The surface this minibinder covers on the DNA mismatch endonuclease Vsr runs along a helix that carries both charged and hydrophobic side chains, and extends to a neighbouring loop and short strands. All structures and binding changes described here are computed predictions, not experimental observations.

Target sequence: MVDNLTRDVRKKTMRAVKGKSTRIEKRLFALLASAGIRGWKKNVVAIRGKPDIAFTEHRVAIFIDGCFWHGCPVCAKKLPQTNRRYWKRKIKRNIEIAEFTNRHLRRRGWRVVRVWGHDVERGDGATKILDRIHRILLVRENTRGIFSSSQDKK

Starting binder, 85 residues: MSEMSELLEKAIKELGLTSDEEIFKFYPESVEYLVKHLGDKILFLLSAEVSDDDDAAKELKQKYPEFKDLGKVFDDFVKEFKKKR

The binder's second and third helices supply most of the contact. Each variant is built on the best design so far, called the working design, and compared with it.

The first swap is F24W, in the binder's second helix. Benchmarked against the starting design, it ranks higher for predicted binding. Phe24 rests against the target's Phe100, and Trp24 keeps that contact while reaching target Glu96 and Ile97. The broader indole ring probably covers more of this helix face. The variant becomes the working design.

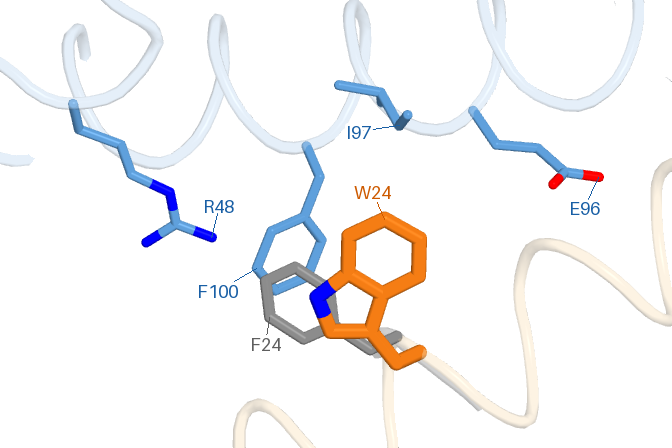
F24W, with the old side chain in gray, the new one in orange, and target residues including Glu96, Ile97 and Phe100 in blue. Here and below, any dashes link polar atoms that lie close in one sampled model; a bond that most other predictions lack is treated as absent in the text.

Relative to the working design, L46M in the third helix gives an equivalent binder in the model. Leucine and methionine both lie against the target's Ile95, and the more flexible chain finds no new partner. Leu46 stays.

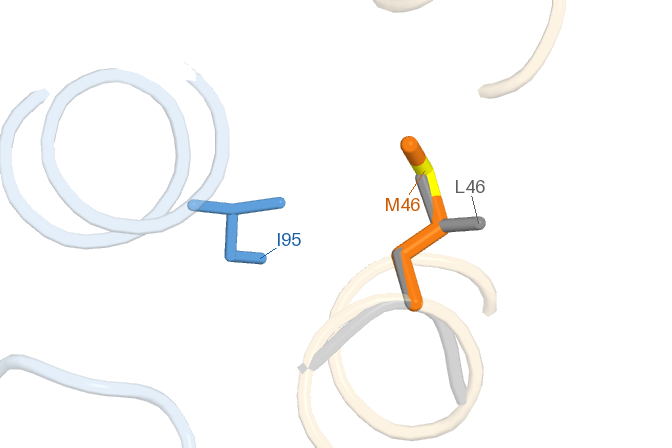
L46M beside target Ile95.

The S51N variant, altered at the end of the third helix, is predicted to gain affinity. Ser51 hydrogen-bonds to the target's Asp65 and touches its Trp116. Asn51 does the same and also reaches target Arg114, while binder Phe44 picks up target Pro73. A longer hydrogen-bond donor seems to fill this site more fully. Asn51 is carried forward.

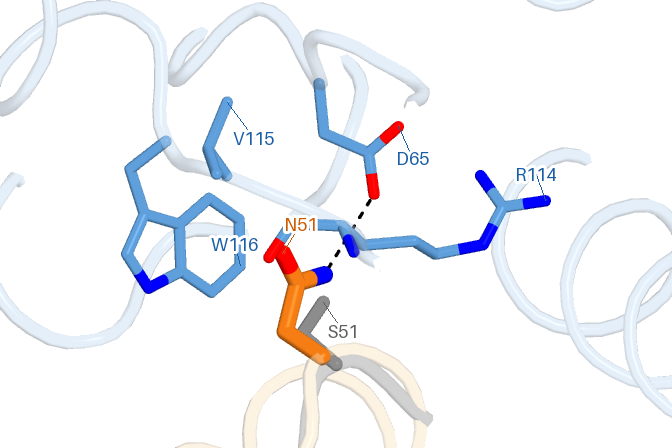
S51N with target Asp65, Arg114, Val115 and Trp116.

With N51D, computed affinity sinks far below the working design. The model cannot place this variant reliably, so there are no new contacts to read. Aspartate is close to asparagine in shape, but it gives up the amide donor and would set a negative charge beside the target's Asp65, which plausibly explains the drop. Asn51 stays.

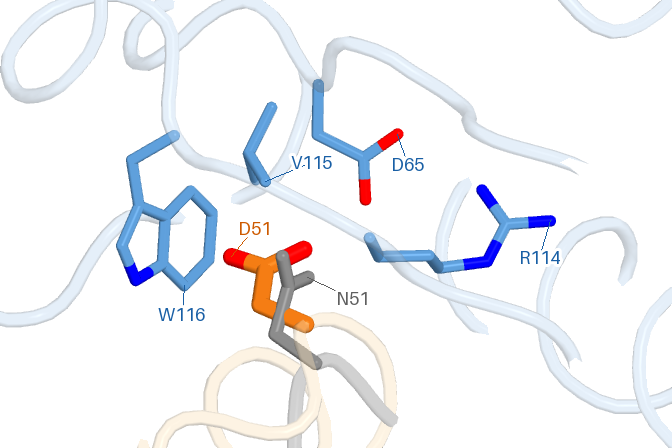
N51D laid onto the earlier design's pose, with target Asp65, Arg114, Val115 and Trp116.

Benchmarked against the working design, D40E in the third helix ranks about equally for predicted binding. Asp40 forms a salt bridge with the target's Lys88. The longer Glu40 still touches that lysine but pairs with target Arg84 instead, apparently an even trade. Asp40 is retained.

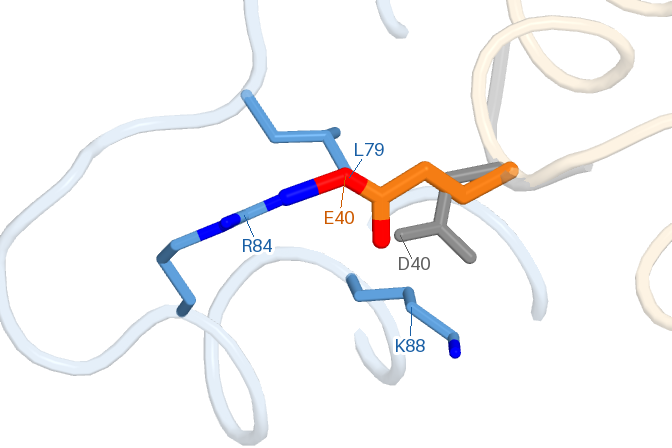
D40E with target Leu79, Arg84 and Lys88.

A56K, in the fourth helix, leaves predicted binding about where it was. Alanine and lysine both touch the target's Pro73, and the added charge finds no partner. The hydrogen bond from binder Asp53 to target Trp116 disappears at no evident cost. Ala56 stays.

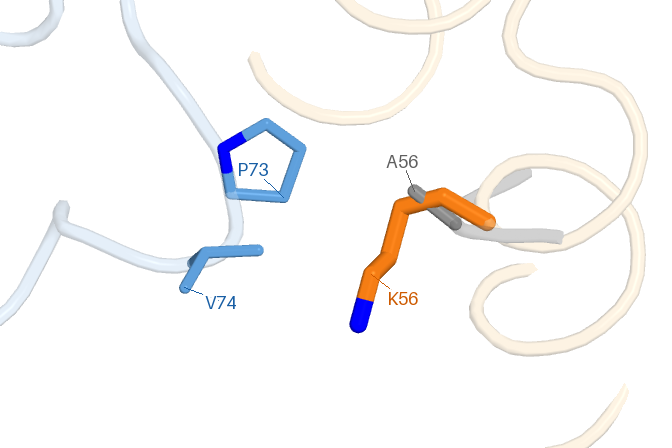
A56K near target Pro73 and Val74.

The V50P variant is expected to lose a great deal of affinity. Val50, in the third helix, sits against the target's Ala98 and Glu99 and hydrogen-bonds through its backbone to target Asn102. Pro50 makes no lasting contact, and the binder adopts a different pose. Proline lacks a backbone NH and probably distorts this part of the helix. The swap is dropped.

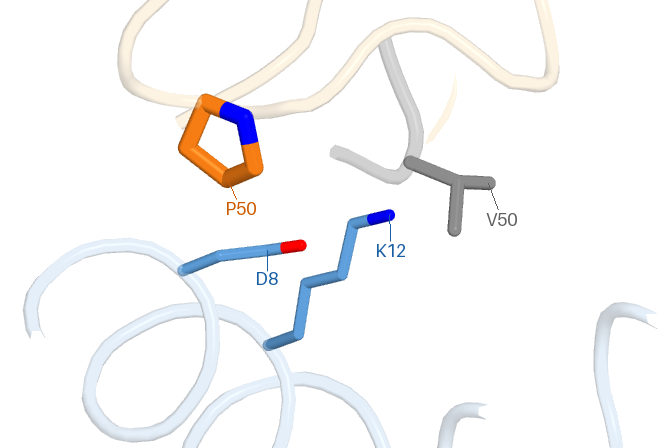
V50P, with the earlier binder laid onto the variant's pose and target Asp8 and Lys12 drawn.

With S47A and N51H together, modelled affinity rises above the working design. Ser47, in the third helix, hydrogen-bonds to the backbone of the target's His70 and Gly71. Ala47 gives up those bonds, stays against target Gly71 and Ile95, and adds target Trp116.

His51 keeps the hydrogen bond to target Asp65 and the contacts with Arg114 and Trp116. It also touches target Val115, bonds to the backbone of Arg114, and uses its own backbone to bond to target Arg132. Elsewhere, binder Leu43 gains target Ile91, while binder Leu8 and Asp53 lose their partners. The pair probably fits more snugly around Trp116, though neither swap can be credited alone. Both enter the working design.

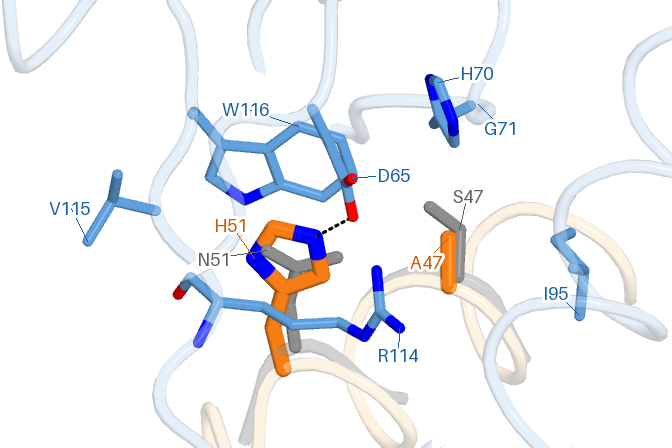
S47A and N51H with target Asp65, His70, Gly71, Ile95, Arg114, Val115 and Trp116.

Benchmarked against this design, V50Q with L60I ranks about equally in the prediction. Gln50 replaces valine's contacts with hydrogen bonds to the target's Glu99 and the backbone of its Ile95. Ile60, in the fourth helix, touches target Pro73 just as leucine does. Binder Asp52 loses its salt bridge to target Arg106, and His51 its bond to the Arg114 backbone, so gains and losses may cancel. Neither swap is kept.

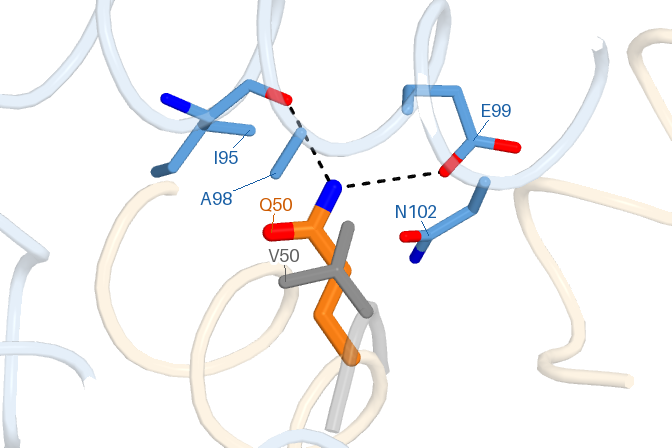
V50Q with target Ile95, Ala98, Glu99 and Asn102.

Relative to the working design, A47I makes a far poorer binder in the model. Ile47 touches the same target residues as alanine: Gly71, Ile95 and Trp116. Its neighbours suffer, however, as binder Phe44 loses target Gly71 and Leu79, and binder Leu43 loses target Ile91. The branched side chain probably props the helix away from a space that suits only a small residue. Ala47 stays.

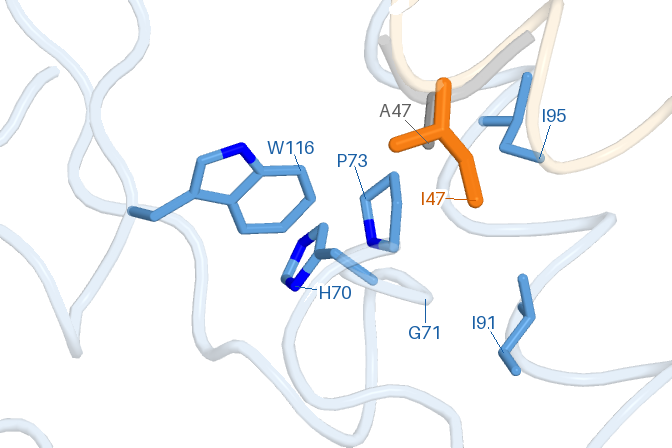
A47I among target His70, Gly71, Pro73, Ile91, Ile95 and Trp116.

The E32P variant is predicted to lose affinity. Glu32, in the second helix, lies along the target's Lys92 and forms a salt bridge with it, whereas Pro32 holds no consistent contact. The missing charge pair and proline's strain on the helix could both contribute. Glu32 is retained.

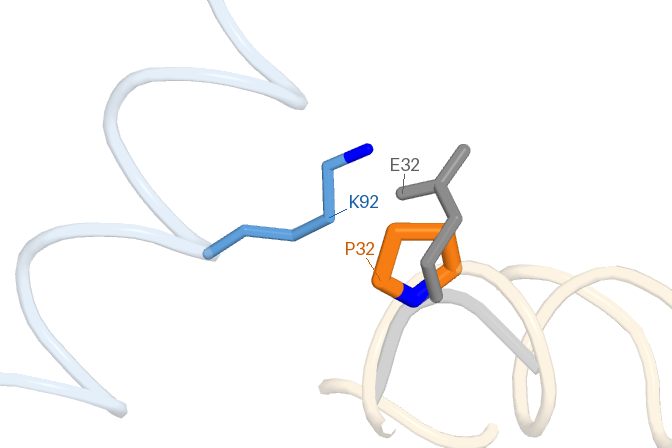
E32P beside target Lys92.

With A47S and H51R, computed affinity falls below the working design. Ser47 recovers its bonds to the target's loop backbone but loses target Trp116. Arg51 forms a salt bridge with target Asp65, yet lacks histidine's contact with Val115 and its hydrogen bonds to Arg114 and Arg132. Pairing charges with Asp65 seems insufficient to offset these losses, although the cost cannot be divided between the swaps. Both are dropped.

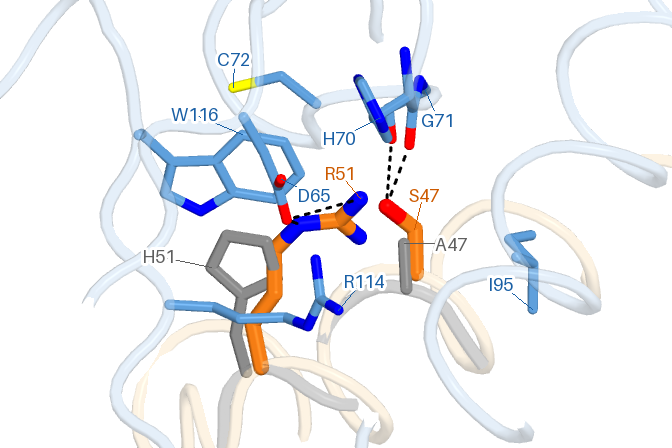
A47S and H51R with target Asp65, His70, Gly71, Ile95, Arg114 and Trp116.

Benchmarked against the working design, D40N with L60T ranks lower for predicted binding. Asp40 by now forms salt bridges with the target's Arg84 and Lys88, while neutral Asn40 only rests against Lys88. Thr60 scarcely reaches target Pro73, which leucine covers. Binder Ala47 also loses target Trp116. Either the lost charge or the thinner hydrophobic contact could be responsible, and neither swap is kept.

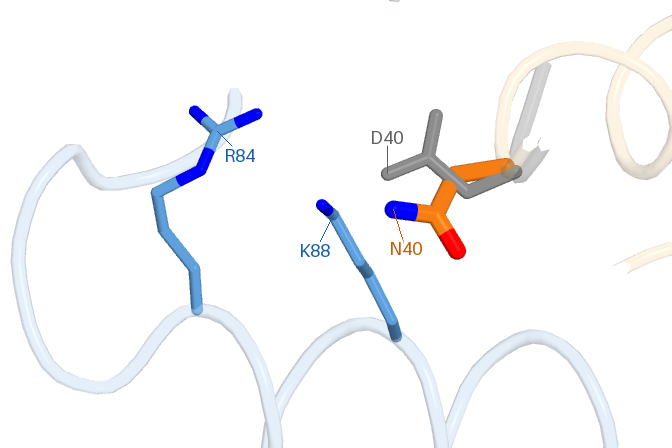
D40N with target Arg84 and Lys88.

Relative to the working design, F44K with V50M gives a poorer binder in the model. Phe44, in the third helix, spreads across the target's Gly71, Pro73, Ala76 and Leu79, and Lys44 retains only Pro73. Met50 keeps target Ala98 and Glu99 and adds Arg114, but loses the backbone bond to Asn102. A charged chain on a nonpolar patch is the likelier problem, though this variant alone cannot establish that. Both swaps are dropped.

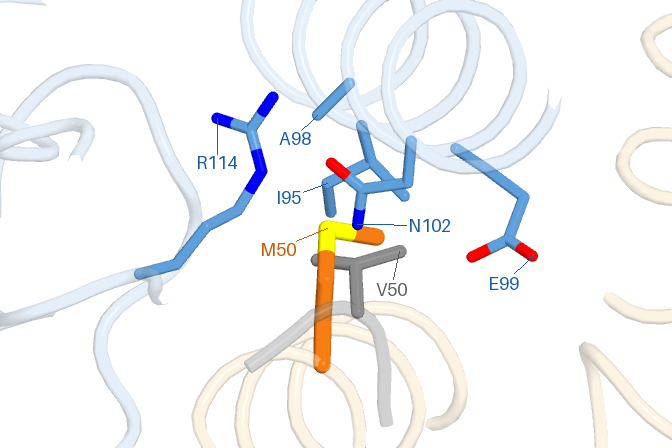
V50M with target Ile95, Ala98, Glu99, Asn102 and Arg114.

The variant carrying W24H and D52E is expected to keep roughly the affinity of the working design. His24 holds the target's Phe100 but no longer reaches its Glu96 or Ile97. Glu52, in the loop after the third helix, keeps the salt bridge to target Arg106 and adds others to Arg111 and Arg132. The extra charge pairing may compensate for the smaller ring, but neither swap is tested alone. Trp24 and Asp52 stay.

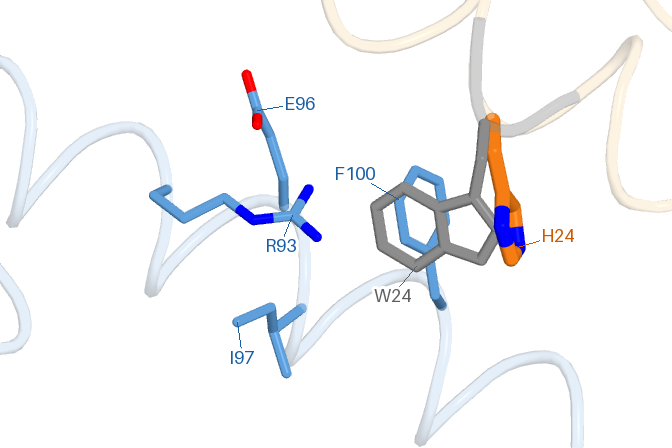
W24H with target Arg93, Glu96, Ile97 and Phe100.

With V50M alone, modelled affinity stays about level with the working design. Met50 again gains the target's Arg114 and loses the bond to its Asn102. Since this trade is neutral by itself, the loss in the earlier pair points to F44K. Val50 is retained.

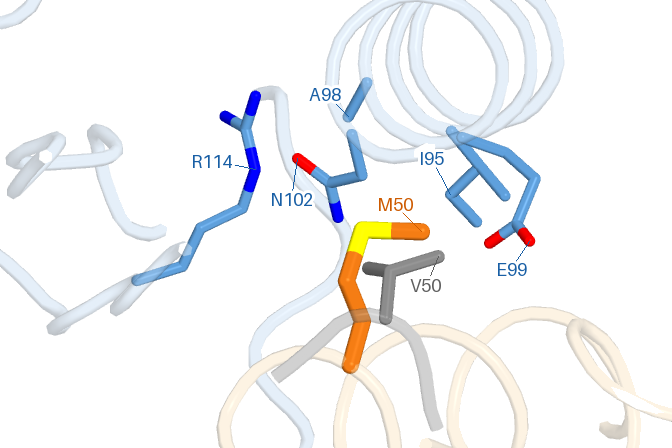
V50M as a single swap, with target Ile95, Ala98, Glu99, Asn102 and Arg114.

Benchmarked against the working design, E9T in the first helix ranks lower for predicted binding. Glu9 lies against the target's Arg103 and forms a salt bridge with it, while the shorter, neutral Thr9 manages only a hydrogen bond. Binder His51 also loses its bonds to target Arg114 and Arg132, hinting that the change is felt across the interface. Glu9 stays.

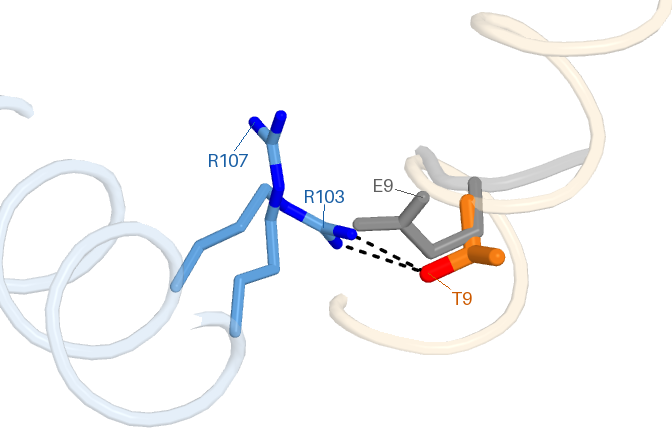
E9T with target Arg103 and Arg107.

The best design overall carries F24W, S47A and S51H, the last reached by way of asparagine. It is predicted to bind far better than the starting design, and its interface is modelled with confidence.

Final binder: MSEMSELLEKAIKELGLTSDEEIWKFYPESVEYLVKHLGDKILFLLAAEVHDDDDAAKELKQKYPEFKDLGKVFDDFVKEFKKKR

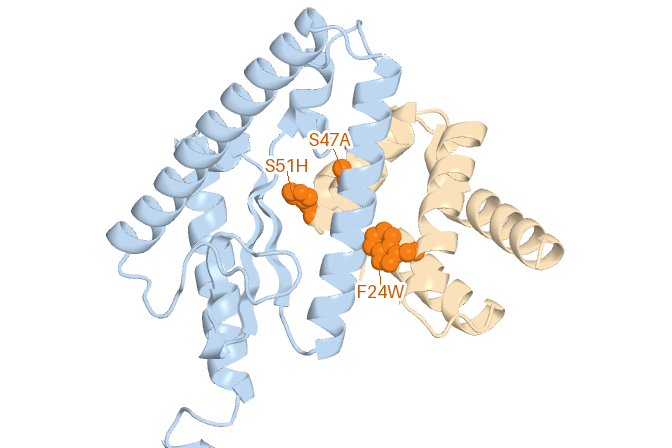
The final complex, with the target in pale blue, the binder in pale orange, and side chains that differ from the start as orange spheres.

For this target, the predictions favor a closely seated third helix. Binder position 47 needs a small side chain against target Gly71, Ile95 and Trp116. Position 51 needs a hydrogen-bond donor for target Asp65, and the best combination tried is histidine there with alanine at 47. Hydrophobic residues at binder positions 43 and 46 cover target Ile95, while Phe44 and Leu60 cover the patch around target Pro73. On the second helix, tryptophan at 24 is favored over phenylalanine for spanning target Glu96, Ile97 and Phe100.

Around this core, the predictions favor acidic binder residues facing the target's basic ones: Glu9 with Arg103, Glu32 with Lys92, and Asp40 with Arg84 and Lys88. Binder Asp52 likewise pairs with target Arg106. Positions 46, 50 and 56 accept some substitutions without predicted gain. The changes to avoid are bulk at 47, a negative charge at 51, proline at 32 or 50, removal of the acid at 9, and probably lysine in place of the aromatic ring at 44.